Point mutations in a minibinder against DnrO

A histidine on a helix of the target, the DnrO protein from Nitrobacteraceae, marks the binding site, with acidic side chains to one side and a partly hydrophobic stretch to the other. A 67-residue minibinder lays its second helix along this surface.

Target sequence: MPLISLRTLTIAVLGFIMSSPGFAAESHSHSGTSAPVQLQLDHGKKWQTDHALRRGMSEIHTVMEKSLPVIHEKAFTSAQYEAVAEHIQKQIDYVVGNCKLPEEADQQLHLVLEQIIDGVADMKADTGRDRGAEKIVTALGQYREYFEPAGW

Starting binder: QELSILEIIRKKFPKEIRRFKLKFLEKKHAFERYLARKLRNGEGLTEEDIIIYIIMEAIMEILNYLV

Folding the sequences together gives this model.
Amino acid sequence: MPLISLRTLTIAVLGFIMSSPGFAAESHSHSGTSAPVQLQLDHGKKWQTDHALRRGMSEIHTVMEKSLPVIHEKAFTSAQYEAVAEHIQKQIDYVVGNCKLPEEADQQLHLVLEQIIDGVADMKADTGRDRGAEKIVTALGQYREYFEPAGW
Amino acid sequence: QELSILEIIRKKFPKEIRRFKLKFLEKKHAFERYLARKLRNGEGLTEEDIIIYIIMEAIMEILNYLV
Repeated sequence: MPLISLRTLTIAVLGFIMSSPGFAAESHSHSGTSAPVQLQLDHGKKWQTDHALRRGMSEIHTVMEKSLPVIHEKAFTSAQYEAVAEHIQKQIDYVVGNCKLPEEADQQLHLVLEQIIDGVADMKADTGRDRGAEKIVTALGQYREYFEPAGW
Repeated sequence: QELSILEIIRKKFPKEIRRFKLKFLEKKHAFERYLARKLRNGEGLTEEDIIIYIIMEAIMEILNYLV
């Protein structure tokens, strides 16, 4: 695509938003998703998992478990953060492409995956890489608490 | 009450929207790192950089509304 001027892009985006009657005009409850970062159990029970999900999440857990001691000693290099981040992203891609959960479980899994993706982004950033690792550890804890079996 | 096209999409394609949201979030974070790198290198953000980011934030708000 040739260079798009700022004014052309601005007008197109604003025009799209303003001309979308469903987006601008629809006033309806989103209460079913009012806490998208808050996970739910399946009527008090953990969500069942398939082996694609367990495989990908176990790989993420394993790489984090190996990396955390070095991260906590502040010895983890930027190259190591990037390599771990890339590995984790590949596992997320594998899970998304191969995991087949029912609708409600899928919704809950995606809340976990969003947090892991945020952590991956922080690990690739120039600052706050250790906070990215902690986000992933937290998300893995949520996965273990809400999904069965986790494998750890 | 009349269903909007957005409501229909949300109800019929929730898994597809969630998968797209994850991929879009990845792309948005990559763009944020690009912007951060420009700033660290002493470069200013262009008007185009700013508008693209505003669009990405608006898209993210729509995706958060949908799923």

All structures and outcomes here are computed predictions, judged at the interface, and none is measured. Each round makes one mutation in the baseline, the best design up to that point.

In round 1, H29→I weakens predicted binding. The binder's histidine, on helix 2, hydrogen-bonds to target D118 and rests against A121. Isoleucine keeps the A121 contact and reaches target H30, but it has no polar group to offer the aspartate, which probably accounts for the loss. The starting design remains the baseline.

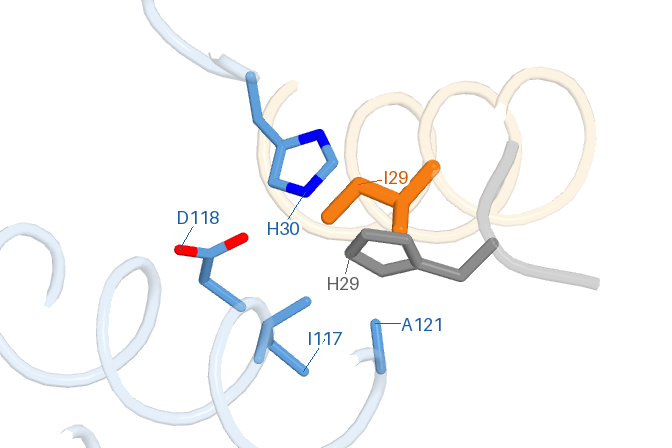
H29→I, with the old side chain in gray, the new one in orange and target H30, I117, D118 and A121 in blue. Throughout, dashed lines are the polar contacts of just the one model drawn; the discussion ignores those that don't recur across predictions.

After L22→D in round 2, the binder is predicted to hold the target far more loosely than the baseline does. The leucine projects from helix 2 into a patch formed by target H110, L113, E114 and I117. The variant yields no reliable bound structure, plausibly because a charged group is costly to bury there, especially beside a glutamate.

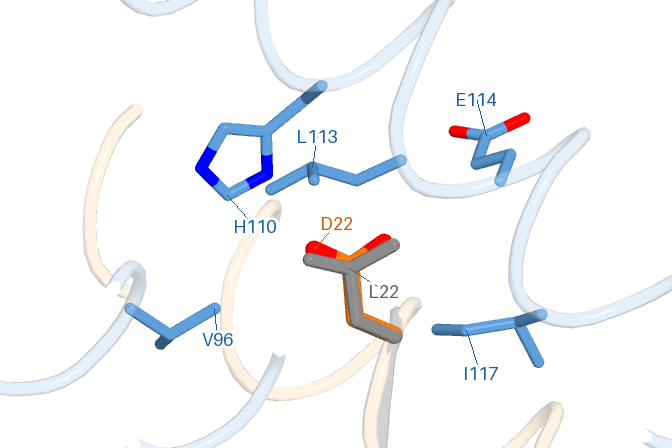
L22→D laid onto the baseline pose, near target H110, L113, E114 and I117.

If the binder takes on L22→F, as in round 3, its engagement will likely be severely impaired. Phenylalanine meets all of leucine's partners and adds target V96, but the binder shifts: its K21 and L25 no longer lie against target E114, nor its H29 against D118. Hydrophobicity alone seems insufficient, and the ring may be too bulky.

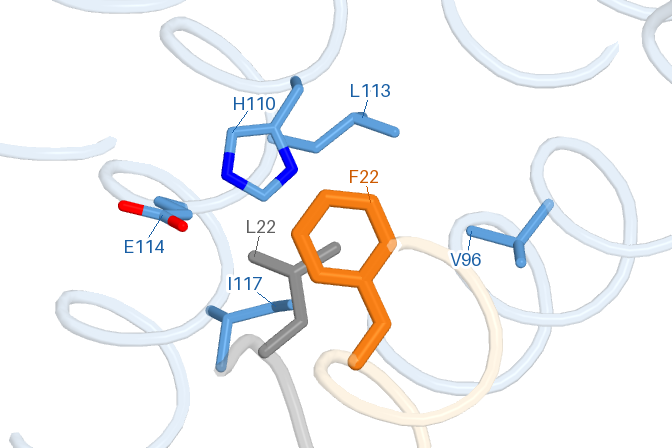
L22→F among target V96, H110, L113, E114 and I117.

With R18→Y in round 4, modelled affinity slips. This helix 2 arginine forms salt bridges with target E103 and D106 while lying along Q107 and H110. Tyrosine keeps the latter contacts and hydrogen-bonds to Q107, but neither this nor new polar contacts from binder R19 and K23 appears to make up for the missing charge.

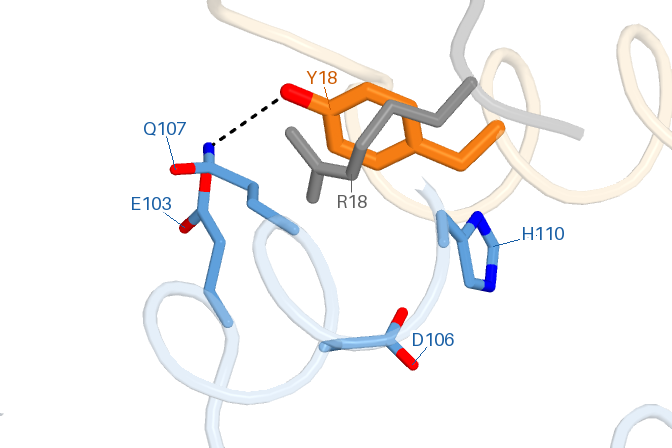
R18→Y beside target E103, D106, Q107 and H110.

In round 5, L22→W greatly weakens predicted binding. Where leucine nestles against target L113 and I117, the tryptophan variant cannot be placed with confidence. As with phenylalanine, excess bulk is a likely cause.

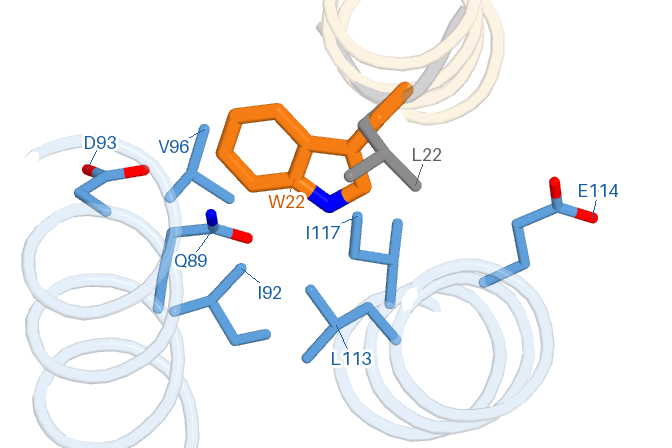
L22→W laid onto the baseline pose, near target D93, V96, L113 and I117.

After R19→K in round 6, the modelled binder holds on about as tightly as the baseline does. Both side chains lean from helix 2 onto target V96, which suggests that either aliphatic stem can serve. The mutation is not carried forward.

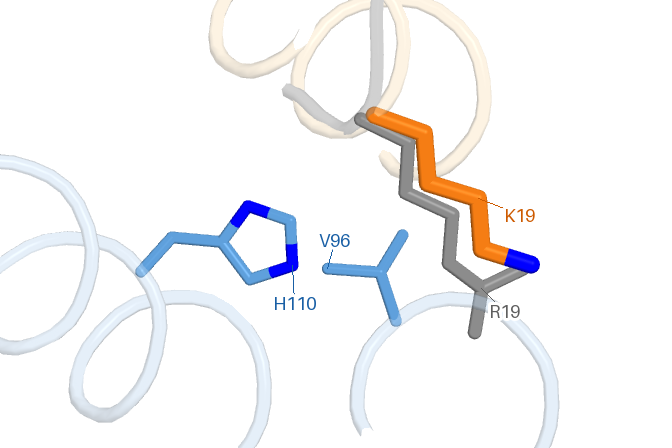
R19→K near target V96 and H110, with the old binder laid onto the new pose.

If the binder takes on R40→K, as in round 7, its engagement will likely be enhanced. Arginine, at the end of helix 2, presses against target loop residue D126 and forms a salt bridge with it; lysine keeps only the bridge. The pose adjusts, and further salt bridges link binder K23 to target D93 and binder R37 to D126, although R37 also nears the like-charged target R129. The benefit may come from these indirect pairings. This variant becomes the baseline.

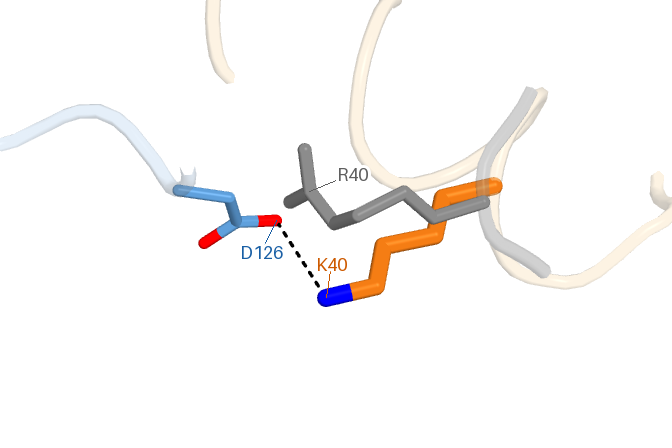
R40→K beside target D126.

With R18→F in round 8, computed affinity falls sharply. Of the arginine's target partners, phenylalanine retains only H110, giving up Q107 and the salt bridges to E103 and D106. It also lacks the hydroxyl with which tyrosine can bond to Q107, a possible reason for the steeper drop, though the two are tested in different baselines.

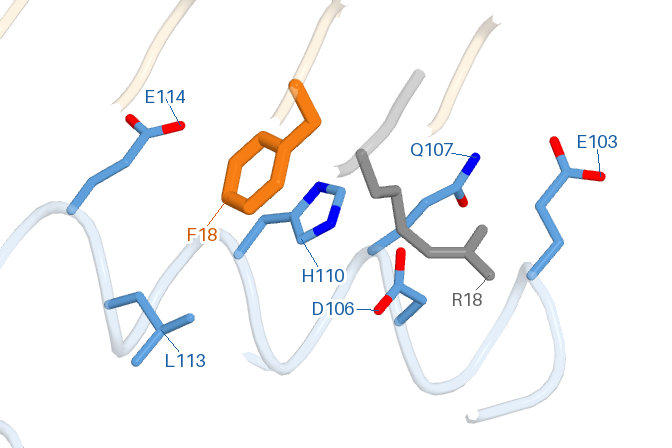
R18→F with target E103, D106, Q107 and H110.

In round 9, E26→L greatly weakens predicted binding. The binder's glutamate, on helix 2, touches target Q89 and sits close to the negative D93, so removing its charge might seem helpful. Instead the binder adopts a different pose, with the new leucine against target H110, L113, E114 and I117, the patch that binder L22 fills in the baseline. A second leucine one turn away may compete for that patch.

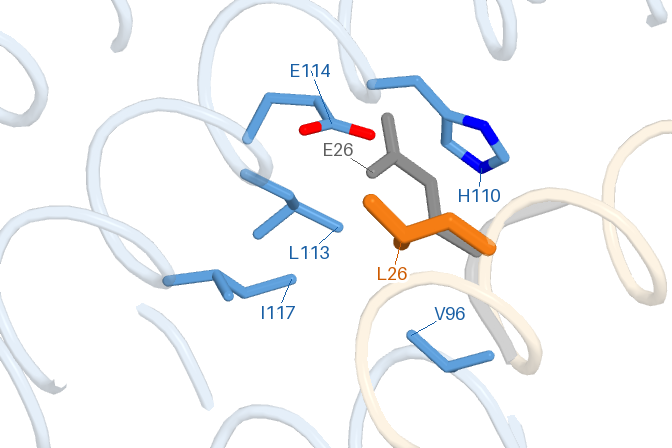
E26→L near target H110, L113, E114 and I117, with the old binder laid onto the new pose.

After I55→N in round 10, the binder is expected to hold on far more loosely than the baseline does. The isoleucine, on helix 3, has no consistent target contact, and asparagine only grazes target L9. Binder K15 loses its hydrogen bond to the backbone of target L101, but the contacts hardly explain so large an effect. The isoleucine may support the binder's own fold.

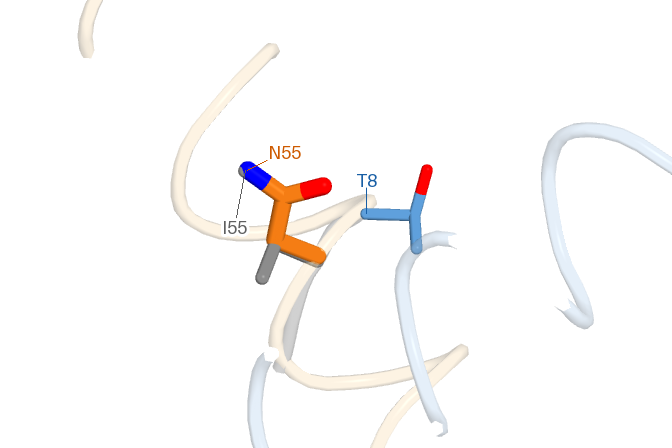
I55→N near target T8, with the old binder laid onto the new pose.

If the binder takes on H29→Y, as in round 11, its engagement will likely be impaired. Tyrosine covers target I117, D118 and A121 as histidine does, but makes no hydrogen bond to D118. Isoleucine loses the same bond, which points to it as histidine's advantage.

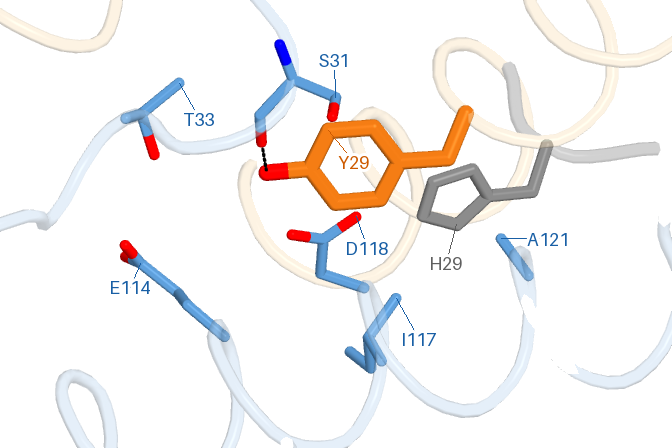
H29→Y with target I117, D118 and A121.

With R18→N in round 12, predicted affinity drops steeply, and no dependable pose emerges. Short and neutral, asparagine presumably cannot replace the arginine's salt bridges to target E103 and D106.

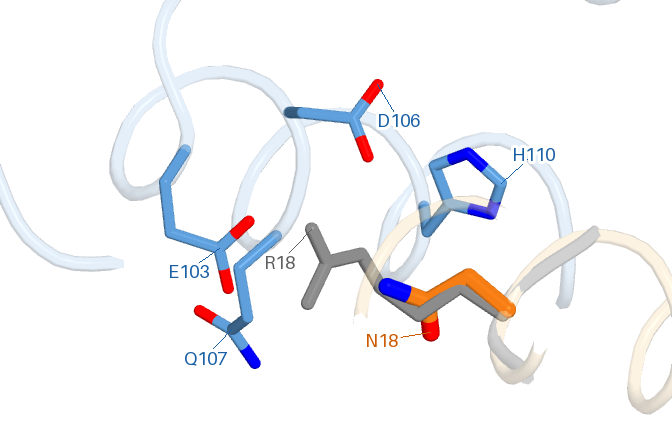
R18→N laid onto the baseline pose, near target E103, D106, Q107 and H110.

In round 13, F13→N has essentially no effect on predicted binding. Neither residue makes lasting contact with the target from this binder loop, although binder I50 now meets target T10. The baseline stays as it is.

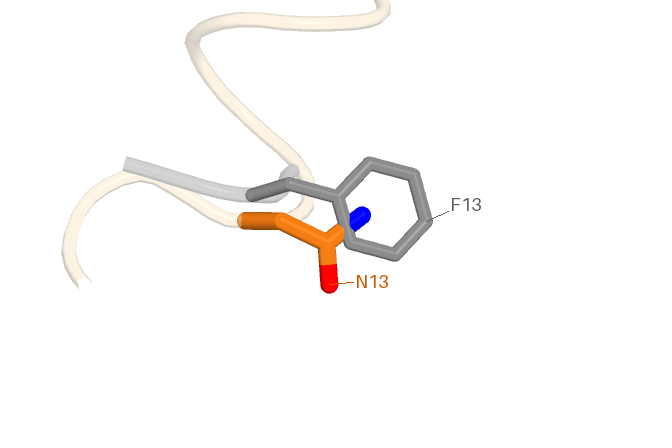
F13→N, with no target residue close enough to be drawn.

After L22→R in round 14, the binder is predicted to hold on much more loosely than the baseline does. Leucine's fit against target L113 and I117 gives way to an uncertain placement. Arginine could in principle pair with target E114, but it is probably too long and polar for this spot.

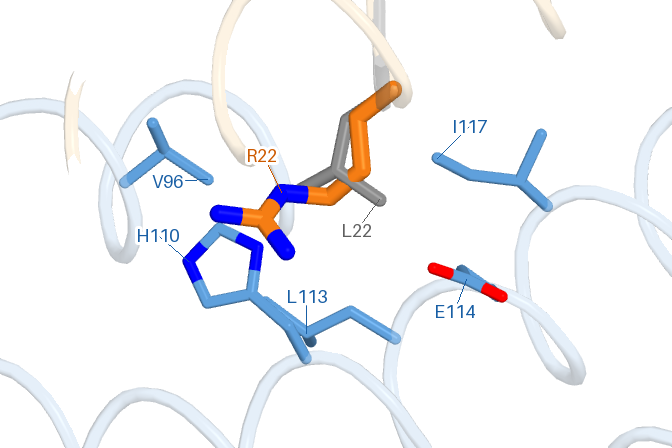
L22→R laid onto the baseline pose, near target H110, L113, E114 and I117.

If the binder takes on K21→H, as in round 15, its engagement will likely be enhanced. The helix 2 lysine forms a salt bridge with target E114. Histidine gives up that bridge but stays against E114, and it both touches and hydrogen-bonds to target H110. As the pose shifts, binder R19 bonds to the backbone of target V96 and pairs with D106, and binder E61 meets target F23, while binder K15 loses its hold on target L101 and D106. Both the link to H110 and the rearrangement may contribute. This variant becomes the baseline.

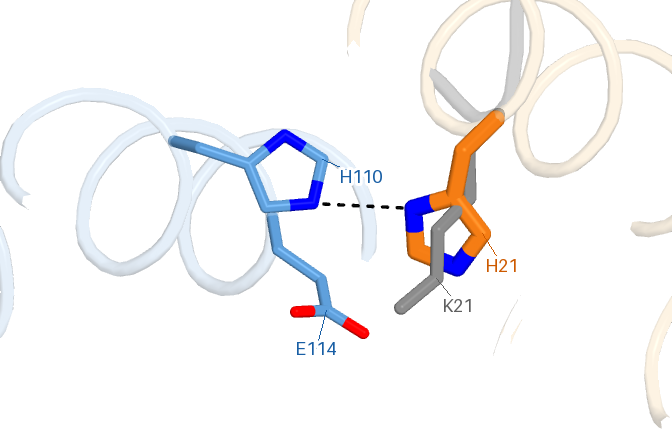
K21→H beside target H110 and E114, with the old binder laid onto the new pose.

With V67→Y in round 16, modelled affinity slips. The binder's terminal valine only brushes target H110, whereas tyrosine settles against H110 and L111. The added contact does not explain the decline, and valine is retained.

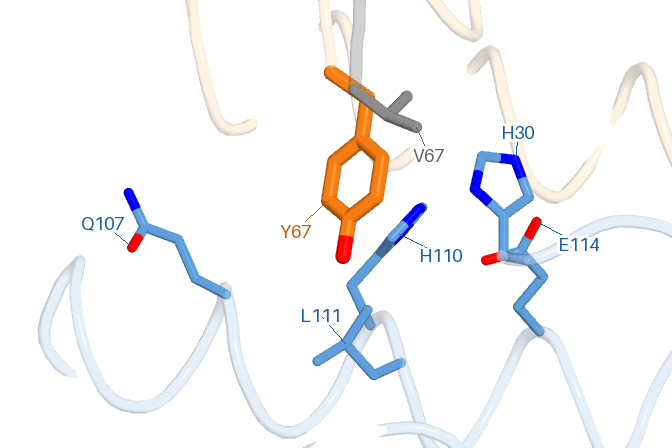
V67→Y with target Q107, H110, L111 and E114.

In round 17, K15→R leaves predicted binding about the same. The lysine, early in helix 2, only skims target C99, E103 and D106. Arginine restores the hydrogen bond to the backbone of target L101 and forms a salt bridge with D106, but binder E61 parts from target F23, so gains and losses may cancel. The mutation is not kept.

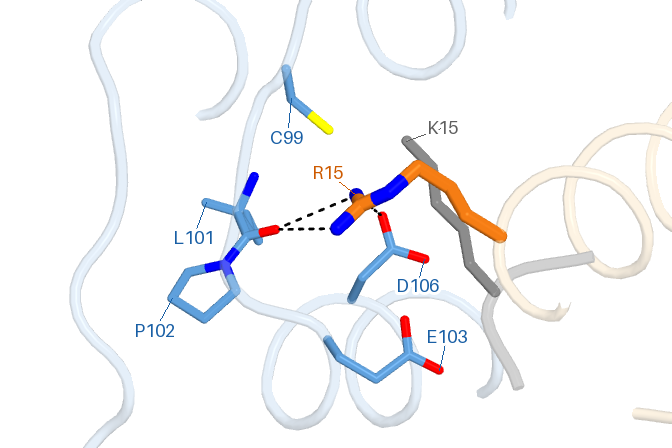
K15→R with target C99, L101, E103 and D106.

The best design overall carries K21→H/R40→K. Its interface is modelled with confidence, and it is predicted to bind far better than the starting design.

Final binder: QELSILEIIRKKFPKEIRRFHLKFLEKKHAFERYLARKLKNGEGLTEEDIIIYIIMEAIMEILNYLV

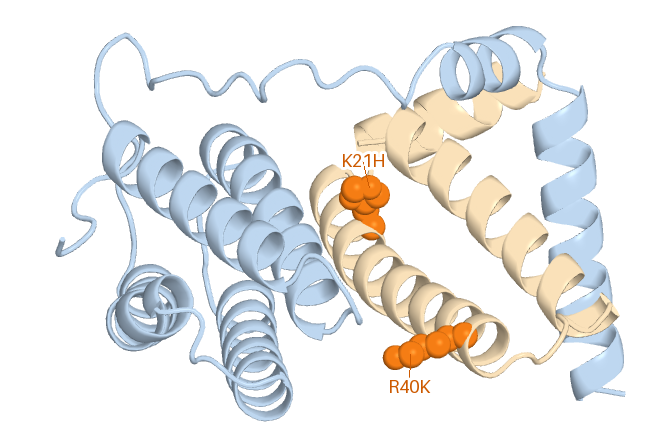
The final complex, with the target in pale blue, the binder in pale orange and the side chains that differ from the start as orange spheres.

For this target, the predictions favor a binder helix with arginine at position 18 to pair with target E103 and D106, leucine at 22 to fit the patch around target L113 and I117, and histidine at 29 to hydrogen-bond to target D118. They also prefer histidine at binder position 21, against target H110, and lysine at 40, opposite target D126. Either lysine or arginine serves at binder positions 15 and 19 in the backgrounds tested. The predictions disfavor a neutral residue at 18, a charged or aromatic one at 22, and replacements at 29 that forfeit the hydrogen bond. They likewise argue against leucine at 26, asparagine in place of the hydrophobic residue at 55, and tyrosine at the binder's C-terminus.